# Reshaping a nanobody against a Streptomyces carrier domain-containing protein

Target sequence: MGTVSKQELAKRVKSVVVDALDLDMEASALADDMSLYSSTLKMDSMTLLHLLVTFEGEFDIEIDDEIVMNANLDTVHSLVNLVWGVVSTRDAEPVPVAARDGLEG

Starting nanobody: QVQLVESGGGLVQPGGSLRLSCAASGSVSSFRLVGWYRQAPGEQRESVASMLRGGLAEYADSVKGRFTISRDNAKNTVALQMNSLKPEDTAVYYCHAALRQGGIVTEYWGQGTQVTVSS

In silico complex, binder last:
């Protein structure tokens, strides 16, 4: 069973950013260390919240407010890490979930 | 399908306060993102305040410390408390909500309520 790699997910995250912000650039041109508040991205905090909701739709995930508050979102890499963390947790659900829950309950 | 209706706008003197309210036909708790936008004559619509379902809120720099967005699930409303109003806050204020259904995000807008800070 193949799992989406972090590298592949990062490409999708960058593509969503370019599309959602209507940027005139290739997604591959978004350097990981590029600041979200740079002259290129000019992201404000309200646009960031809307982008996160867009990620929820794109990846079919739910990003809790606590995760957002703890992520220290400042660079493209931090967005990738946020989405990766949520997606990888969803995809890596414990195989013996029933055994774990049943043993405790 | 979802309707948003703003109220609470009006005429106020500089330094005054207003509380805008937005009533929703759907459950407010189900909206992933709620917010307030404004548009002054001859200008683009701009974001004023936004709040995620869990309560995380963000504000435009021009209103930070003066405006507060809130969500009241019991009253099924979204509110914007506006304090220390300035003439440049004069605009039509729009309630905004985003609902996520599967992989699709749908945005809803109210009809707007006029706020005029006197001059």
């Amino acid at each position: 069973m193949g799992t989406v790699s972090k590298q592949e997910l990062a490409k999708r995250v960058k593509s969503v950013v370019v599309d959602a912000l209507d940027l005139d650039m290739e997604a591959s041109a978004l350097a990981d260390d590029m600041s979200l508040y740079s002259s290129t991205l000019k992201m404000d905090s309200m646009t960031l919240l809307h982008l996160l909701v867009t990620f929820e739709g794109e990846f079919d995930i739910e990003i809790d407010d606590e995760i957002v508050m703890n992520a220290n979102l400042d660079t493209v890499h931090s967005l990738v890490n946020l989405v990766w963390g949520v997606v990888s947790t969803r995809d890596a659900e414990p195989v013996p979930v029933a055994a774990r829950d049943g043993l405790e309950g | 399908q979802v309707q948003l209706v703003e109220s609470g706008g009006g005429l106020v003197q500089p330094g005054g306060s207003l509380r805008l309210s937005c009533a929703a036909s759907g459950s407010v708790s189900s909206f992933r993102l709620v917010g307030w936008y404004r548009q002054a004559p001859g200008e683009q619509r701009e974001s004023v305040a936004s709040m995620l379902r869990g309560g995380l809120a963000e504000y435009a720099d021009s209103v930070k410390g003066r405006f507060t967005i809130s969500r009241d699930n019991a009253k099924n409303t979204v509110a914007l408390q506006m304090n220390s109003l300035k003439p440049e806050d004069t605009a039509v204020y729009y309630c905004h909500a985003a609902l996520r259904q599967g992989g699709i995000v749908t945005e809803y807008w109210g009809q707007g309520t006029q706020v005029t800070v006197s001059s």

The target is a carrier domain-containing protein from Streptomyces. The site runs from its helical residues S45 to G57, through an acidic loop at D60 to I63 and D64, to helical D65, V68 and M69. Numbering is sequential along each chain, not by an antibody scheme.

All structures and binding effects here are predictions, not experimental observations. Each variant is made from, and compared with, the best design so far, which we call the working design.

## Y59F

The Y59F variant's predicted affinity is about unchanged. This removes a hydroxyl in CDR2, but neither the starting nanobody nor the variant docks convincingly, so there are no contacts to interpret. Tyrosine stays.

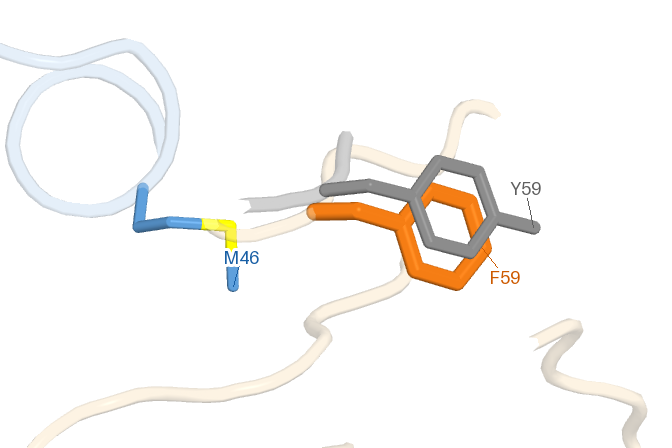
Y59F beside target M46, with the old side chain gray, the new one orange and target residues blue. Dashes in these pictures mark polar contacts in a single prediction; the text follows the consensus of the predictions, so the two can differ.

## L33F, L52T, G54S and G102R

With L33F, L52T, G54S and G102R applied, modelled binding goes down. CDR1 gains a ring, CDR2 two hydroxyls and CDR3 a positive charge. Placement remains uncertain, no single substitution can be blamed, and the set is dropped.

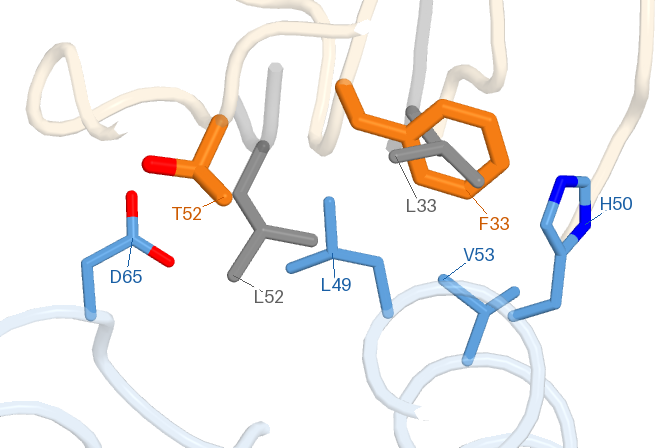
L33F and L52T with target L49, H50, V53 and D65.

## R32L, L33F, S50R and L56K

The variant combining R32L, L33F, S50R and L56K is predicted to associate less readily than the working design. Positive charge leaves CDR1 and builds up in CDR2, but without a dependable complex the loss goes unexplained. None is kept.

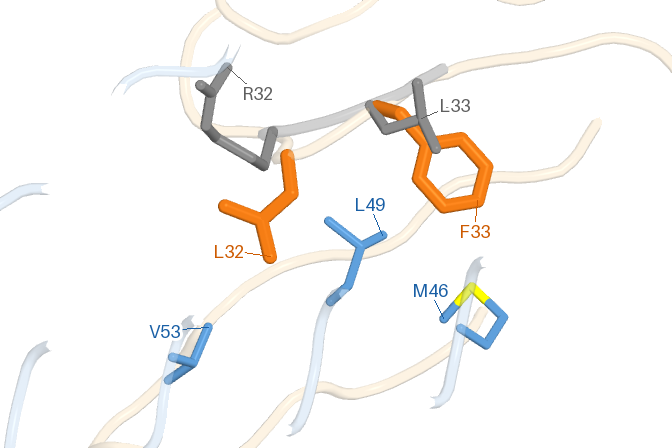
R32L and L33F near target M46, L49 and V53, with the old binder laid onto the new pose.

## Y59H

The binder bearing Y59H is computed to perform like the working design. Imidazole, like phenylalanine's ring, makes little difference here and leaves the docking unresolved, so tyrosine remains.

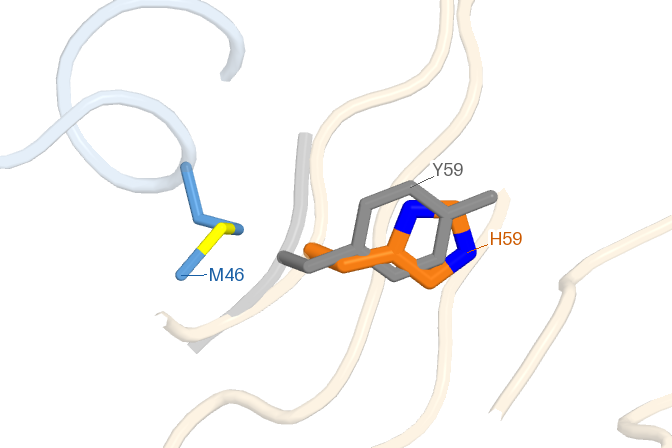
Y59H beside target M46.

## R100L

For R100L, we'd expect binding on par with the working design's. Trading this CDR3 charge for a hydrophobic side chain yields no reliable placement either, and we continue from the starting sequence.

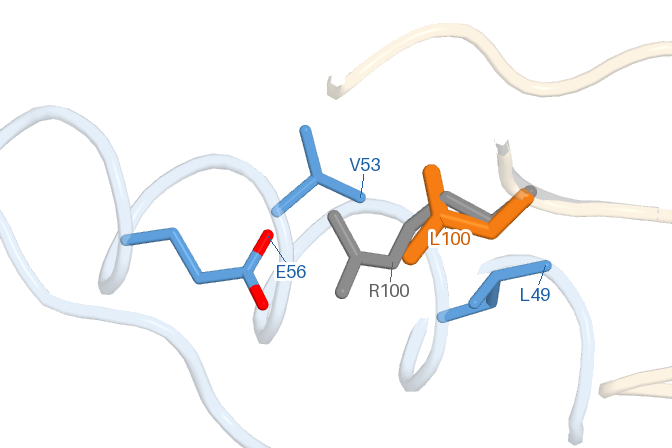
R100L near target L49, V53 and E56, with the old binder laid onto the new pose.

## A98V

Predicted affinity rises sharply with A98V, which becomes the working design. The nanobody now has a well-defined position, with the CDR3 valine just grazing target H50 and V53. Such light contact hardly explains so large a gain; the extra hydrophobic bulk may also help set the shape of CDR3.

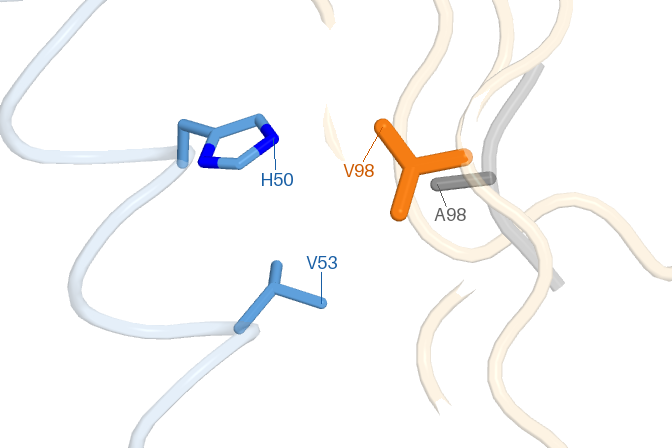
A98V with target H50 and V53.

## R32K, G54S, L56S and G103Y

If we introduce R32K, G54S, L56S and G103Y, predicted binding falls. Beforehand, binder R32 lies against target V53, forms a salt bridge with target E56 and hydrogen-bonds to the target's I63 backbone. Binder L56 covers target D65, V68 and M69, while the two glycines make only glancing contact.

The variant no longer docks reliably and is discarded. Lysine offers fewer hydrogen-bonding options than arginine, and serine cannot replace leucine's hydrophobic surface, but any of the four could be responsible.

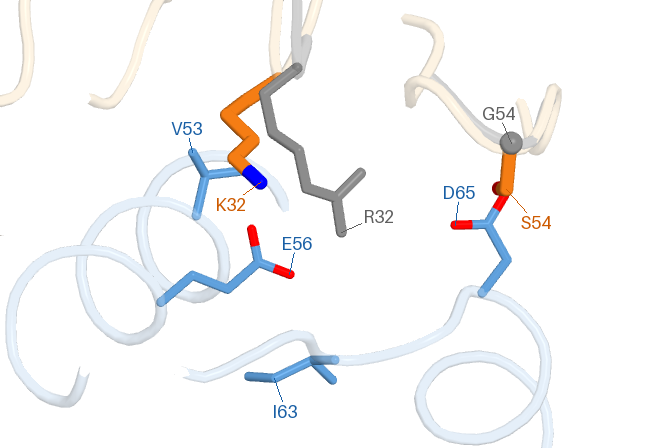
R32K and G54S near target V53, E56, I63 and D65, with the variant laid onto the earlier pose.

## L33E

The L33E variant is predicted to associate far less readily. In CDR1, the leucine rests against target L49 and H50; with glutamate, the defined binding mode disappears. Burying a carboxylate beside a target leucine is probably too costly, and L33 stays in the binder.

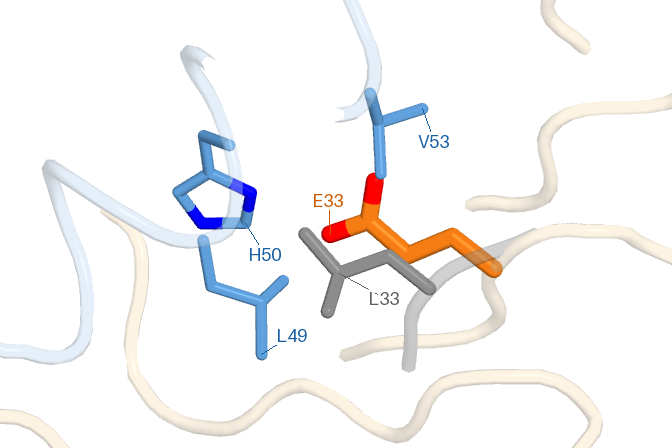
L33E with target L49, H50 and V53.

## R100K

The binder bearing R100K matches the working design in the predictions. Arginine forms salt bridges with target E56 and D60. Lysine loses both, yet still leans on E56 and hydrogen-bonds to the target's I61 backbone, suggesting that the bridges add little here. Arginine is retained.

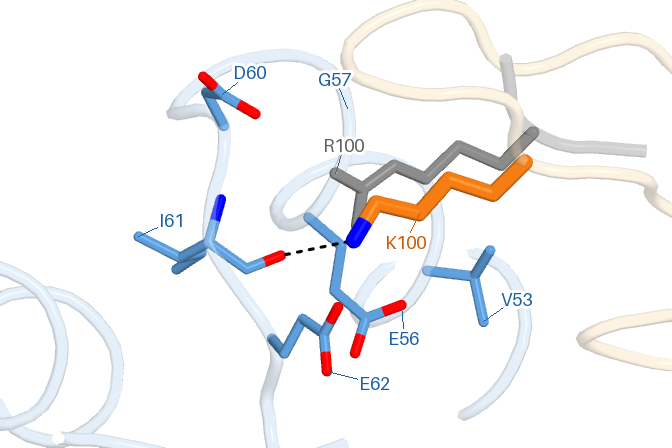
R100K with target E56, D60, I61 and their neighbours.

## E107D

For E107D, we'd expect stronger binding, and it is carried forward. Both glutamate and aspartate at this CDR3 position sit against target H50 and hydrogen-bond to it, a natural pairing of carboxylate and imidazole. The contacts don't reveal why the shorter side chain helps.

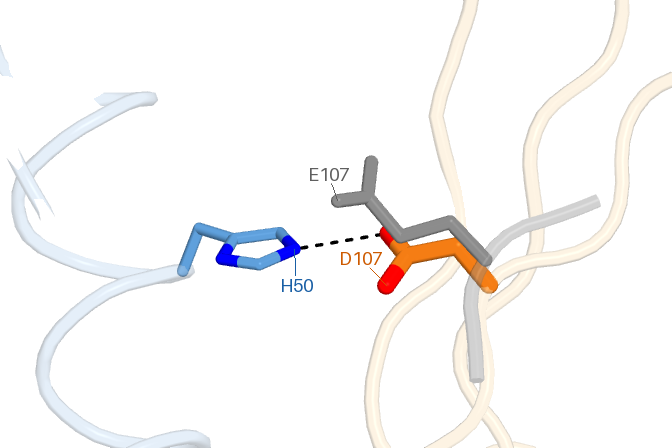
E107D with target H50.

## L33Y

The L33Y variant's modelled affinity drops steeply. Tyrosine keeps leucine's contacts with target L49 and H50 and also presses on V53. Elsewhere, however, binder S50 leaves target M46, and the backbones of binder G55 and L56 lose their hydrogen bonds to target D65. The larger ring seems to prise CDR2 away, so we keep leucine.

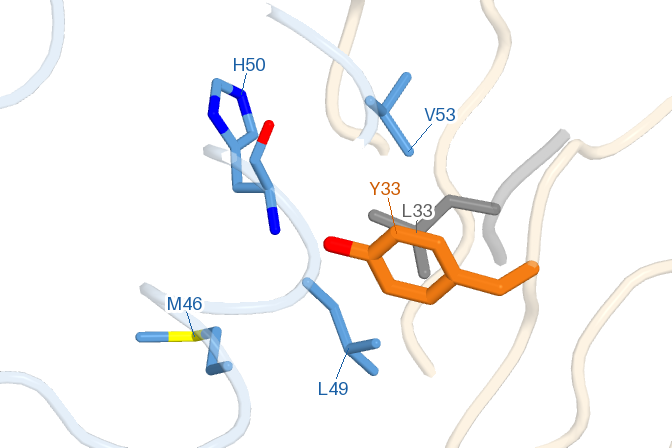
L33Y with target M46, L49, H50 and V53.

## E58Y

If E58Y is applied, binding is predicted to weaken. The CDR2 glutamate lies against target S45 and L49 and hydrogen-bonds to S45. Tyrosine preserves the packing, and binder L33 picks up target M46, but the hydrogen bond goes. That bond plausibly matters more than the added contact. Glutamate stays.

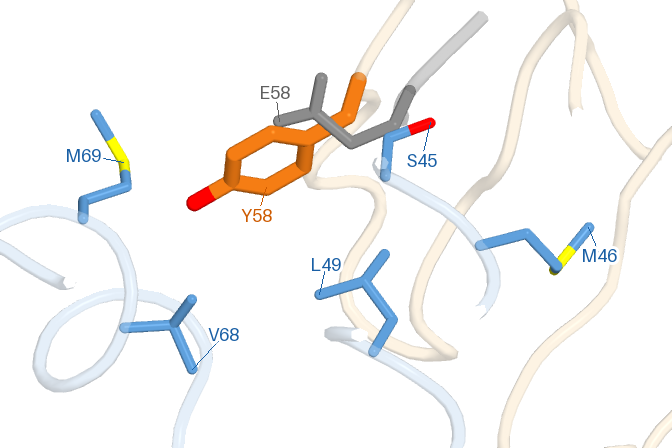
E58Y with target S45, M46, L49, V68 and M69.

## Q101L

The Q101L variant is predicted to associate more readily and becomes the working design. Neither glutamine nor leucine at this CDR3 position touches the target consistently, so direct contacts don't account for the gain.

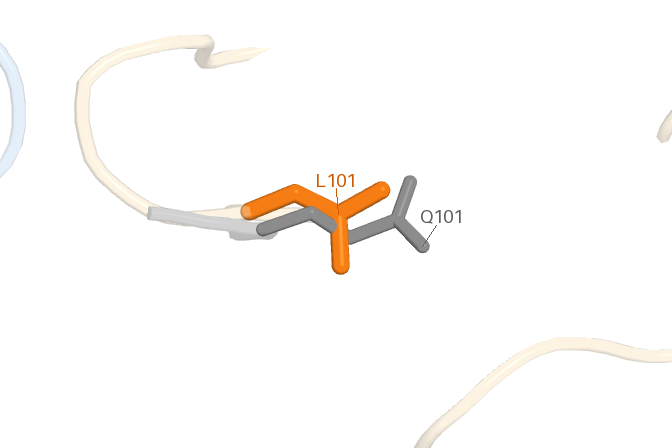
Q101L, with no target residue close enough to be drawn.

## R53H

The binder bearing R53H outperforms the working design in the modelling and replaces it. Arginine has no persistent target contact, and histidine only brushes target D65.

Around it, binder L52 gains contact with target V68, and binder R100 with target G57. In exchange, binder R32 loses its bond to the target's I63 backbone, binder L33 leaves target V53, and binder S47 loses a hydrogen bond to target D44. The benefit may come from this resettling of the interface.

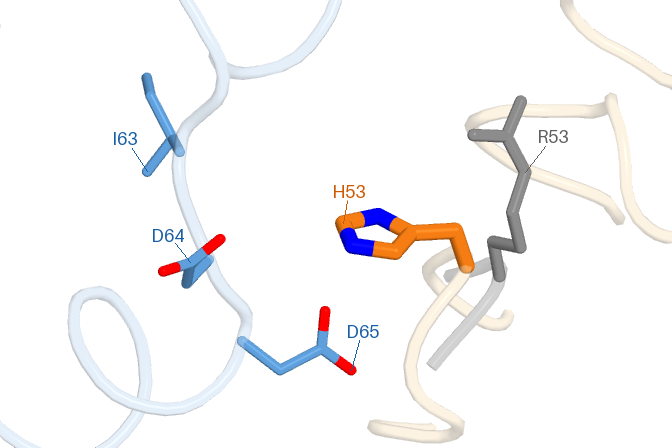
R53H with target I63, D64 and D65.

## R100K in the updated background

For R100K in this setting, we'd again expect binding level with the working design's. Both side chains meet target E56 and form a salt bridge with target D60. Lysine trades packing against target G57 for D60 and bonds to the target's I61 backbone, while binder V105 takes up the G57 contact. These exchanges appear to cancel, and arginine stays.

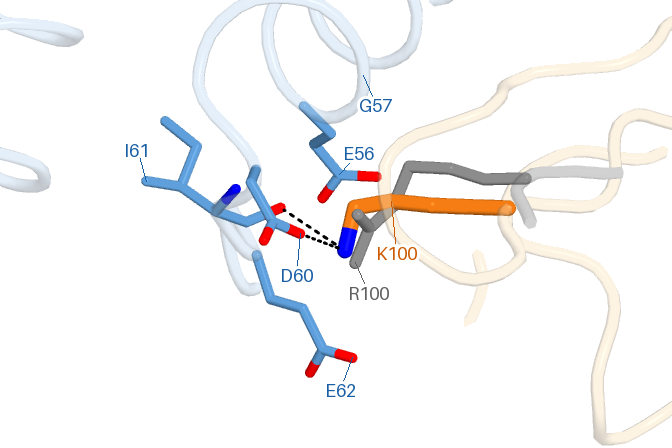
R100K with target E56, G57, D60, I61 and E62.

## V98M, R100K, G102N and D107E

Predicted affinity increases with V98M, R100K, G102N and D107E together, and all four are adopted. Methionine settles against target H50 and V53, which valine only grazes. Binder K100 and V105 repeat the contacts just described, N102 gives up glycine's faint touch on target G57, and the restored E107 keeps the hydrogen bond to target H50.

Better filling by the longer, flexible methionine is an attractive explanation, since R100K alone is neutral and aspartate was earlier preferred at 107. No variant isolates V98M, though, so the gain belongs to the set.

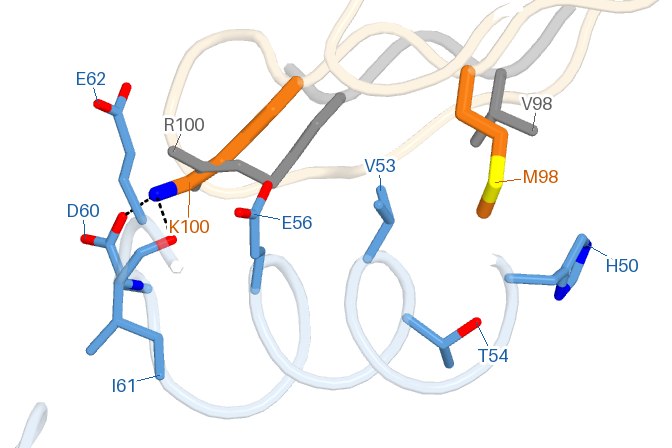
V98M and R100K with target H50, V53, E56, D60, I61 and their neighbours.

## Y59F in the updated background

With Y59F applied here, computed binding stays flat. Either ring only skims target S45 and M46, so the hydroxyl seems to have little to do. The working design is unchanged.

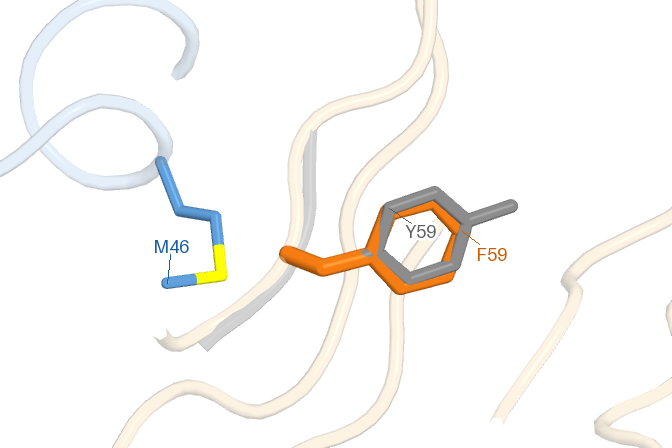
Y59F beside target M46.

## R32F, G55V, K100R and G103N

The variant carrying R32F, G55V, K100R and G103N is predicted to associate far less readily, and is dropped. It has no trustworthy docked position. Phenylalanine cannot make binder R32's salt bridges to target E56 and E62, and valine may distort the backbone through which binder G55 bonds to target D65. Arginine and lysine have been interchangeable at 100, and binder G103 scarcely reaches target G57 and D60, so the first two substitutions are likelier, though unproven, causes.

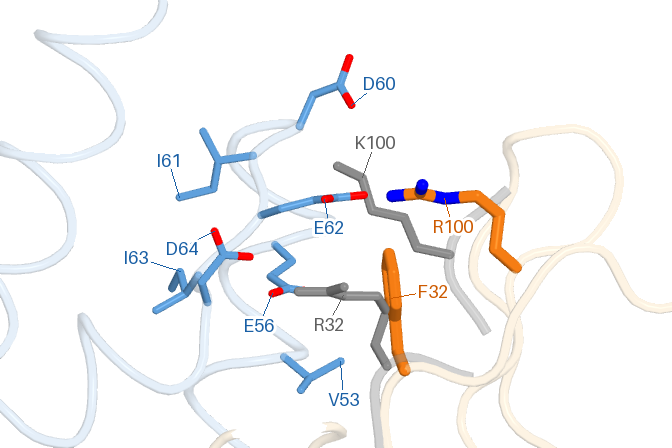
R32F and K100R near target V53, E56, D60 and E62, with the variant laid onto the earlier pose.

## The resulting design: R53H, A98M, R100K, Q101L and G102N

The best design overall is: QVQLVESGGGLVQPGGSLRLSCAASGSVSSFRLVGWYRQAPGEQRESVASMLHGGLAEYADSVKGRFTISRDNAKNTVALQMNSLKPEDTAVYYCHAMLKLNGIVTEYWGQGTQVTVSS

It is predicted to bind far better than the starting nanobody, through a confidently modelled interface. Position 107 ends as its original glutamate.

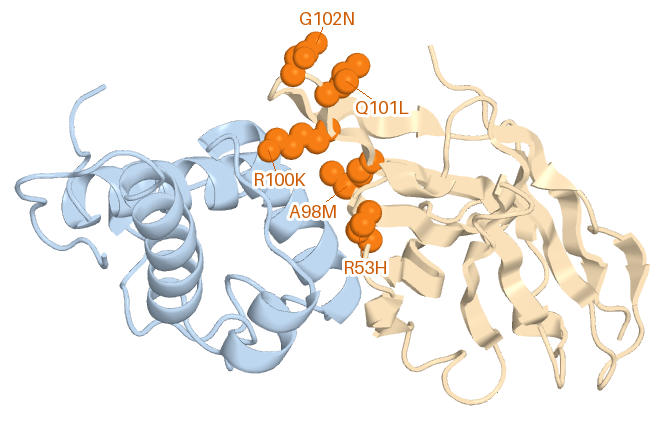
The whole complex, with the target pale blue, the binder pale orange and side chains that differ from the start as orange spheres.

## What this target wants

The predictions favor well-fitted hydrophobic side chains over the target's helices. Binder L33 covers target L49 and H50, while binder L52 and L56 share the patch formed by target L49, V68 and M69. Binder position 98, facing target H50 and V53, prefers more bulk than alanine: valine gives the one large gain, and methionine features in the best design.

Around that core, the favored designs place basic residues, R32 and either lysine or arginine at 100, opposite target E56, D60 and E62. They pair binder E58 with target S45 and an acid at 107 with target H50, and hold target D65 with the backbone of binder residues 54 to 56. Histidine at binder 53 and leucine at 101 also help, despite little or no contact.

The predictions argue against glutamate or a bulky ring at binder 33 and tyrosine at 58. Replacing binder R32, L56 or the glycines at 54 and 55 also looks risky, though that evidence comes only from combined substitutions.